A nanobody against a helix and strand of GDP-mannose 4,6-dehydratase

A methionine sits on a helix of GDP-mannose 4,6-dehydratase from Pseudomonadota, offering a flexible, nonpolar side chain to an approaching partner. The partner here is a nanobody of 126 residues. All structures and binding effects described are model predictions, and experiments might show otherwise.

Target sequence: MKVALITGITGQDGAYLSKLLLSKGYDVHGLIRRSASADVINSRLVWVGVADKVTLHDGNLTDVTSLMRVLQEVKPDEIYNL

Starting nanobody: QVQLQESGGGLVQAGGSLRLSCAASGSTGNINLMGWYRQAPGKEREFVAGINRGLIPGYADSVKGRFTISRDNAKNTVYLQMNSLKPEDTAVYYCAVYILIPLSPNAYRLGRKDYWGQGTQVTVSS

Numbering is sequential along each chain and follows no antibody scheme. Residues numbered 61 to 82 below belong to the target, and every replacement is in the binder. The methionine, Met68, is surrounded by binder Leu33, Tyr37, Phe47 and Tyr98. Beyond the helix, the binder's CDR3 loop forms backbone hydrogen bonds with target Asp77, Ile79 and Asn81. Each design is built on and compared with the best so far, called the template.

Tyr98Met replaces a CDR3 ring that rests against target Met68 and Leu71. Bearing this substitution, the binder is predicted to bind much less strongly. No reliable pose emerges. Methionine is also hydrophobic, but probably cannot supply the broad, rigid surface that the ring presents to the helix.

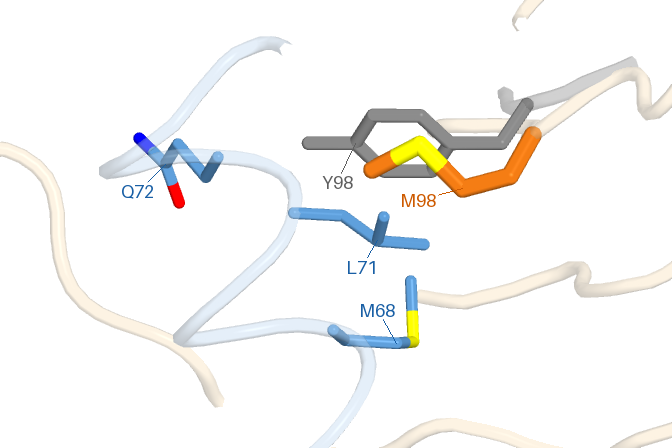
Tyr98Met beside target Met68, Leu71 and Gln72, with the old side chain gray, the new one orange and target residues blue. Here and below, any dashes link polar atoms that lie close in one sampled model; the text follows the consensus of the predictions, so the two can differ.

Leu110Tyr alters a CDR3 residue that touches target Pro76 and shares a backbone hydrogen bond with Asp77. In the model, the replacement hurts binding severely. The binder's placement becomes uncertain, perhaps because the loop as it stands cannot accommodate a long ring while keeping its backbone pairing.

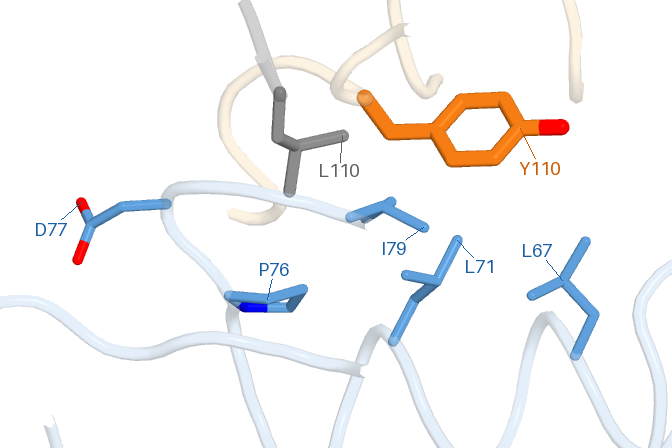
Leu110Tyr laid onto the template's pose, near target Leu71, Pro76, Asp77 and Ile79.

Ile51Tyr changes a CDR2 residue that only grazes target Val64 and Met68. The prediction marks it as strongly affinity-reducing, and no dependable complex results. Such faint contacts explain little, although this position usually faces the nanobody's core, where a tyrosine could disturb the fold.

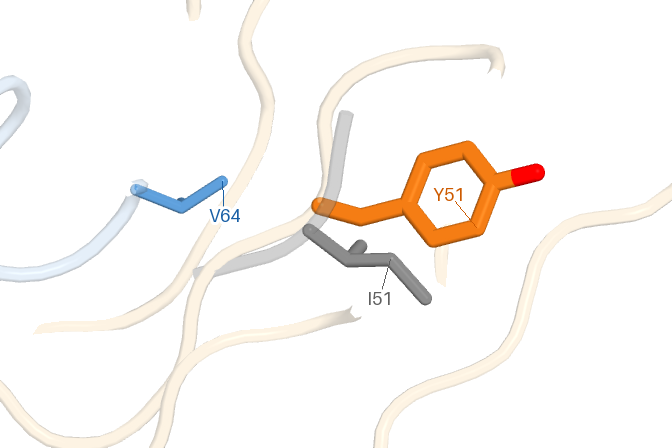
Ile51Tyr near target Val64.

Gly35His + Gly50Val + Lys113Leu combines changes in all three binding loops. Both glycines lie close to target Met68, while Lys113 forms a salt bridge with Asp77 and a hydrogen bond to the backbone of Lys75. The combination leaves a far weaker predicted binder, without a settled pose. Crowding at the helix and loss of the charge pair are both plausible causes, and they cannot be separated here.

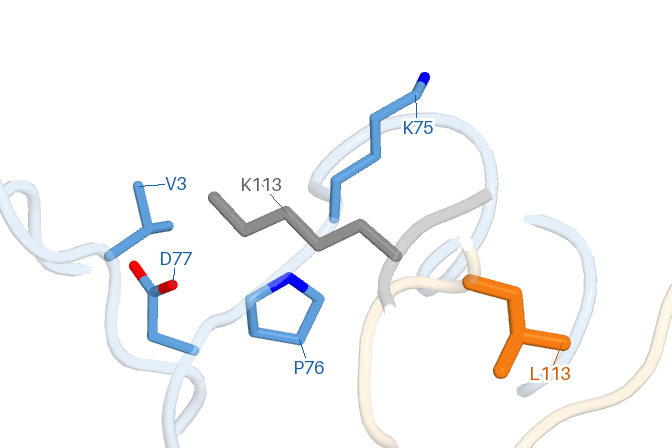
Lys113Leu laid onto the template's pose, near target Lys75, Pro76 and Asp77.

Arg112Tyr replaces a CDR3 residue with no lasting target contact. With this substitution, the binder is expected to bind more strongly. The tyrosine makes no steady contact either, but binder Asp114 gains a salt bridge with target Lys75. The benefit seems indirect: removing a nearby positive charge may free the aspartate to pair with the lysine. This design becomes the template.

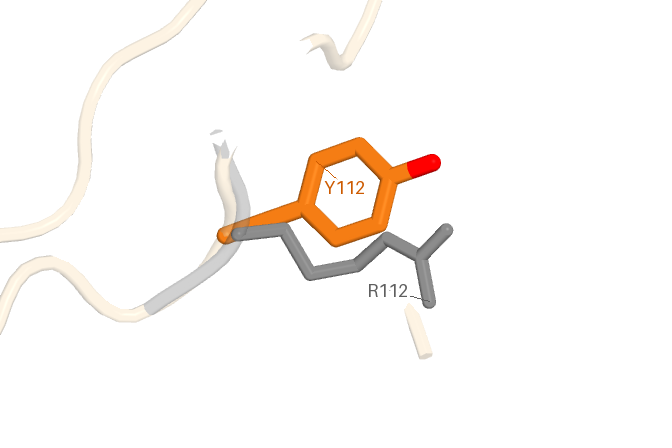
Arg112Tyr, with no target residue close enough to be drawn.

Leu110Phe revisits the leucine beside target Pro76 and Asp77. Computed binding suffers greatly, and the model cannot place the binder with confidence. Since phenylalanine fares like tyrosine, the hydroxyl is unlikely to be the whole difficulty. A ring seems to fit poorly in this arrangement of the loop.

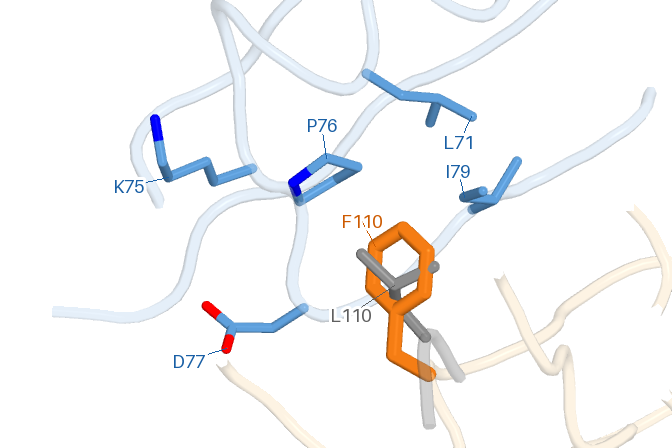
Leu110Phe among target Leu71, Lys75, Pro76, Asp77 and Ile79.

Tyr98Arg + Leu100Glu + Asp114Arg changes the ring on target Met68 and Leu71, a leucine that brushes Ile79, and the aspartate paired with Lys75. The set is predicted to reduce affinity sharply. No trustworthy pose remains. It brings charges to a nonpolar patch and a positive side chain toward a lysine, any of which could contribute.

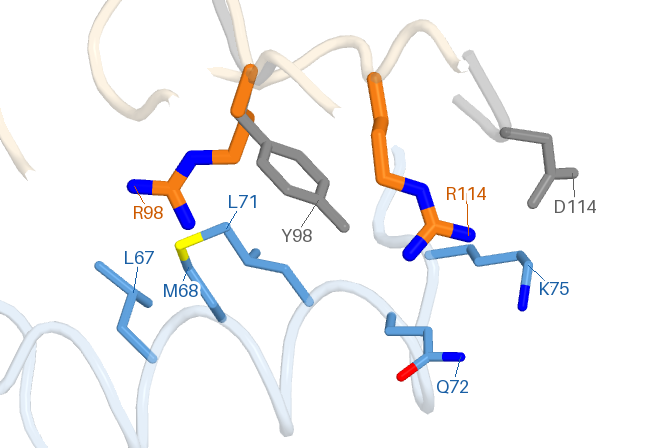
Tyr98Arg and Asp114Arg laid onto the template's pose, near target Met68, Leu71, Gln72 and Lys75.

Leu100Phe + Gly111Ile + Asp114Gln alters the same leucine and aspartate, along with a CDR3 glycine that has no steady contact. It leaves an about equally good binder in the prediction. Phe100 reaches target Leu71, Ile111 skims Asp77 and Glu78, and Gln114 loses touch with Lys75. The backbone pairing also slides by two residues: binder Tyr108 now bonds to Asn81, and Leu110 to Ileu79's position on the strand. Gains and losses may cancel, and the template is unchanged.

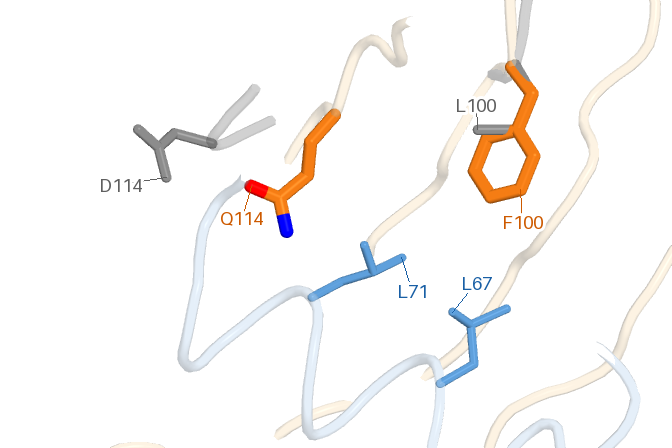
Asp114Gln and Leu100Phe, with the template laid onto the new pose, near target Leu67 and Leu71.

Asn52Lys + Pro57Ile + Gly58Leu remodels CDR2, where Asn52 lies against target Val64, the proline and glycine lightly touch it, and the glycine also brushes Thr65. Carrying these substitutions, the binder is predicted to bind far less strongly. Its position is unresolved. Proline and glycine often set a loop's shape, so distortion is as plausible as crowding.

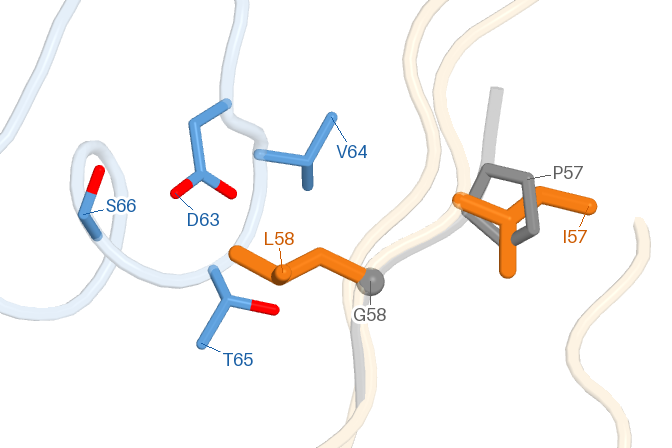
Gly58Leu and Pro57Ile laid onto the template's pose, near target Asp63, Val64, Thr65 and Ser66.

Asn52Arg + Pro57Gly + Leu100Pro changes two neighbors of target Val64 and the leucine near Ile79. When binding is modelled, the combination does great harm and yields no convincing complex. Removing a proline may loosen CDR2 and adding one may kink CDR3, but no single replacement can be blamed.

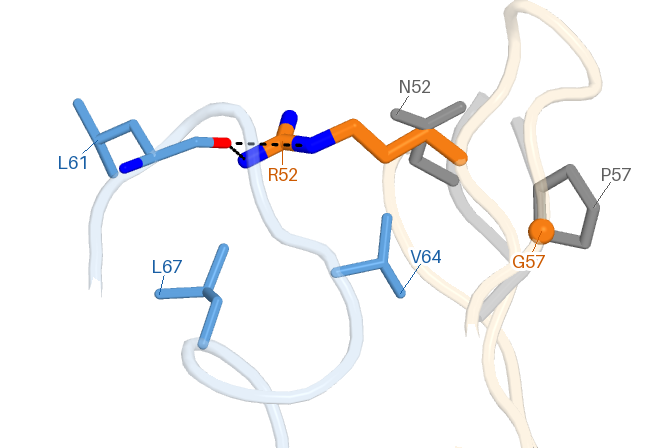
Asn52Arg and Pro57Gly near target Leu61, Val64 and Leu67.

Tyr108Phe removes the hydroxyl from a CDR3 residue whose backbone bonds to that of target Ile79. The prediction is roughly affinity-neutral. The same hydrogen bond persists, as suits an interaction that does not use the side chain. The template keeps its tyrosine.

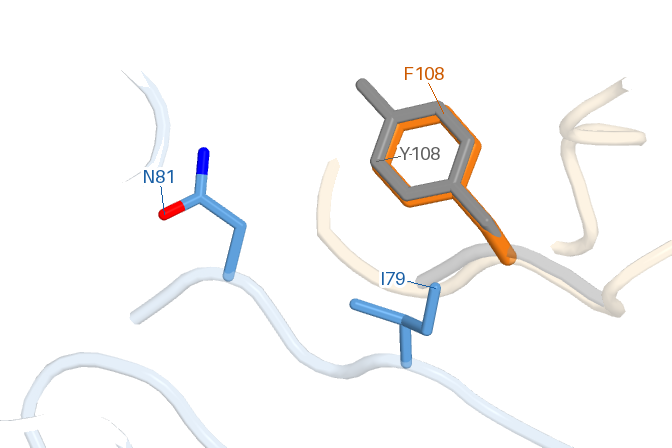
Tyr108Phe beside target Ile79 and Asn81.

Leu100Ile moves the branch point of the side chain that brushes target Ile79. It leaves the binder much weaker by prediction. Ile100 has no steady target contact, although binder Tyr108 now leans on Ile79. Branching next to the backbone may shorten the residue's reach or strain the loop, but the contacts do not explain so large a loss.

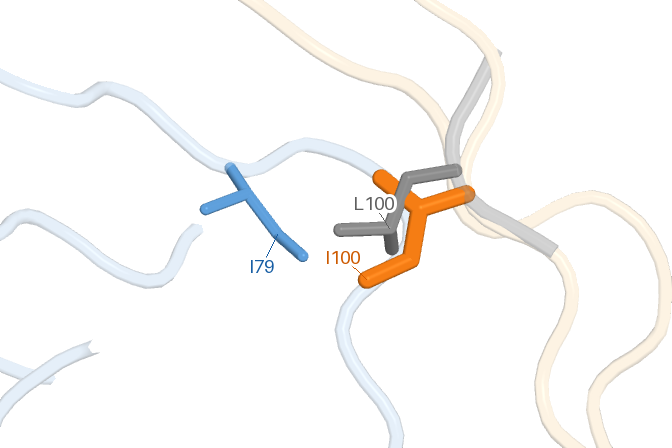
Leu100Ile near target Ile79.

Asn52Arg + Tyr59Arg + Asp114Glu replaces binder residues that meet target Val64, Thr65 and Lys75, respectively. The resulting binder is expected to bind less strongly. The pose shifts: Arg52 bonds to the backbone of Leu61, Arg59 keeps the backbone bond to Thr65, and Glu114 loses Lys75. Binder Tyr98 also leaves Leu71, and Asn106 loses its backbone pairing with Asn81. New contacts around the start of the helix apparently fail to repay these losses.

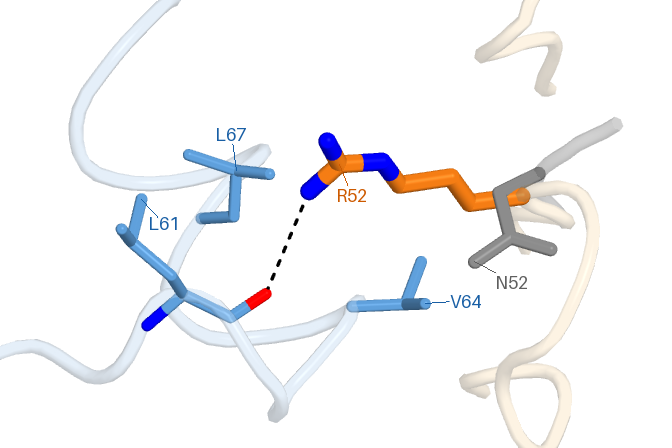
Asn52Arg near target Leu61, Val64 and Leu67.

Gly50Ala adds a single methyl group to a CDR2 position just within reach of target Val64 and Met68. This hurts predicted binding badly, and no credible pose is found. That so small an addition matters suggests the helix approaches too closely to allow a side chain, which would also fit the earlier combination containing Gly50Val.

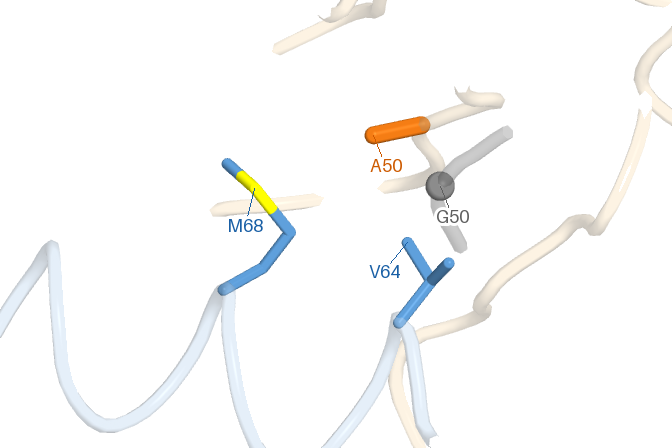
Gly50Ala facing target Val64 and Met68.

Leu100Phe, now on its own, replaces the leucine at the edge of target Ile79. The model finds it affinity-enhancing. The ring contacts both Leu71 on the helix and Ile79 on the strand, probably covering nonpolar surface that neither leucine nor isoleucine spans. The gain comes even though binder Asp114 loses its salt bridge with Lys75. This design becomes the template.

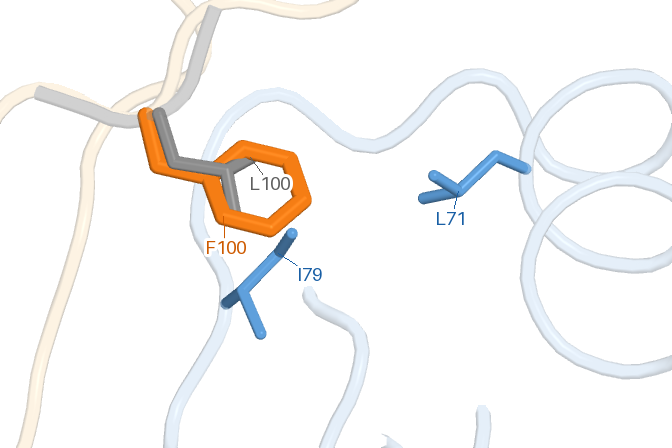
Leu100Phe beside target Leu71 and Ile79.

Leu33Ile + Leu110Phe + Gly111Ile alters a CDR1 residue on target Leu67 and Met68, the leucine that now touches Pro76 and Ile79 and pairs with Asp77, and the contact-free glycine after it. Together they leave a stronger predicted binder. Ile33 keeps its neighbors and Ile111 just reaches Asp77, but the pose shifts. Phe110 pairs with the backbone of Ile79, and Tyr108 takes over Asn81 from Asn106. Tyr98 gains a hydrogen bond to Gln72, while Tyr37 loses its bond to the Met68 backbone.

The ring at position 110, unfavorable before, is thus accepted in a different alignment of the loop. The earlier slide also involved Gly111Ile, hinting that it promotes this alignment, but no design isolates it. All three replacements pass into the template.

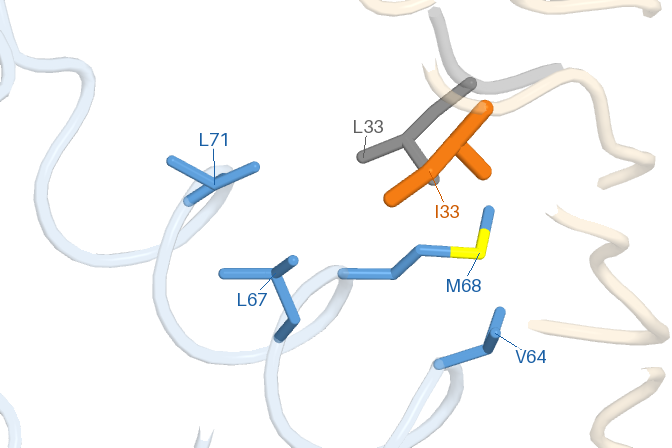
Leu33Ile among target Val64, Leu67, Met68 and Leu71.

Phe110Val shrinks the residue now paired with target Ile79. With valine there, the binder is predicted to bind less strongly. Val110 touches the stretch from Pro76 to Ile79, but its backbone returns to Asp77, Asn106 regains Asn81, and Tyr98 loses Gln72. Phenylalanine therefore seems to help hold the shifted alignment in this template, and Ile111 does not suffice to keep it.

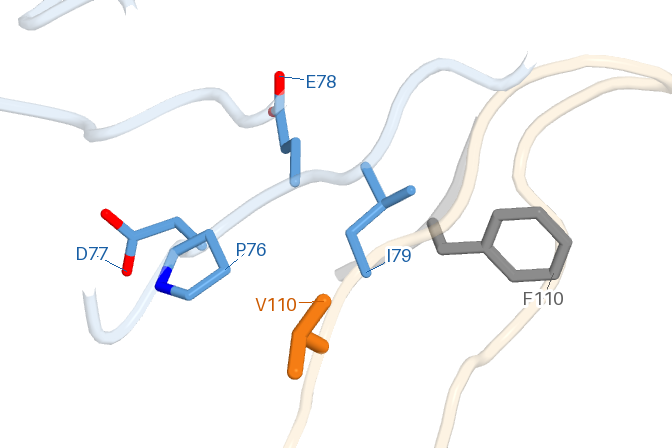
Phe110Val, with the template laid onto the new pose, beside target Pro76, Asp77, Glu78 and Ile79.

Tyr112Asn replaces a ring that, in the current template, lies against target Leu71, Pro76 and Ile79, with its backbone bonded to Asp77. The change hurts computed binding. Asn112 touches Lys75 and forms a hydrogen bond to Asp77, but leaves the nonpolar patch. The older backbone pairing returns, and binder Arg109 loses its bonds to Glu78 and Tyr80. The tyrosine appears to have become an anchor that a small amide cannot replace.

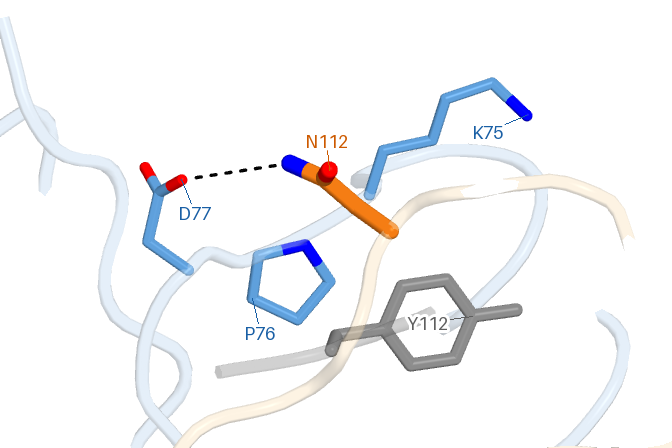
Tyr112Asn, with the template laid onto the new pose, near target Lys75, Pro76 and Asp77.

Gly50Val + Gly58Gln + Tyr112Val changes that same tyrosine and two glycines bordering target Val64. The predicted effect is strongly affinity-reducing, with no well-defined complex. The result for Gly50Ala makes crowding at position 50 a likely contributor, though losing the ring or reshaping CDR2 may also matter.

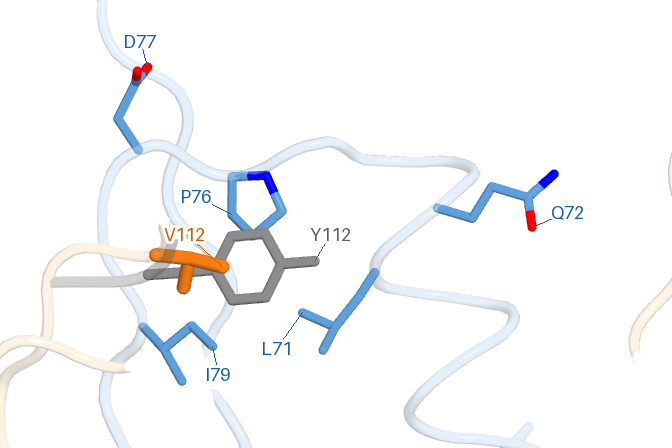
Tyr112Val near target Leu71, Gln72, Pro76, Asp77 and Ile79.

The best design overall carries Leu33Ile + Leu100Phe + Leu110Phe + Gly111Ile + Arg112Tyr. It is predicted to bind far better than the starting nanobody, with a confidently modelled interface.

Final sequence: QVQLQESGGGLVQAGGSLRLSCAASGSTGNINIMGWYRQAPGKEREFVAGINRGLIPGYADSVKGRFTISRDNAKNTVYLQMNSLKPEDTAVYYCAVYIFIPLSPNAYRFIYKDYWGQGTQVTVSS

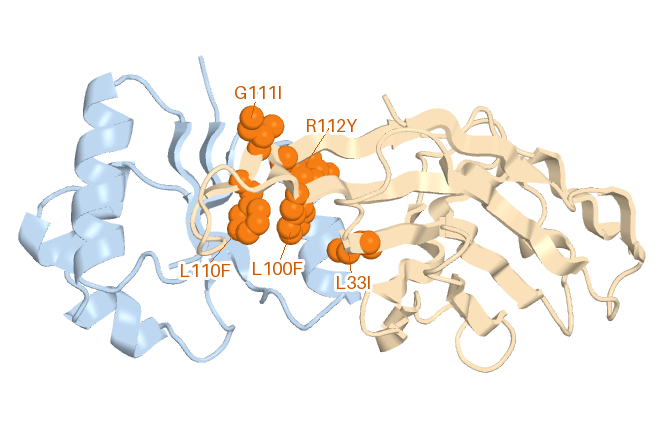
The final complex, with the target pale blue, the binder pale orange and side chains that differ from the start as orange spheres.

Against this target, the predictions favor nonpolar cover for the helix joined to backbone pairing along the strand. Binder Ile33, Tyr37, Phe47 and Tyr98 surround target Met68, and aromatic rings at 98, 100 and 112 cover Leu71, the latter two extending to Ile79. The backbones of Tyr108, Phe110 and Tyr112 pair with Asn81, Ile79 and Asp77. Polar partners complete the interface, with Arg109 meeting Glu78 and Tyr80, and Tyr98 and Asp114 bonding to Gln72.

The predictions also favor keeping glycine at 50 and isoleucine at 51, while the hydroxyl at 108 appears dispensable in the earlier alignment. They disfavor methionine at 98, isoleucine at 100, and valine at 110 or asparagine at 112 once the loop has shifted. Combinations that put bulk or charge into CDR2 also fare poorly. A ring at 110 is favored only in company with other replacements, so each side chain in this loop has to be judged together with the backbone alignment around it.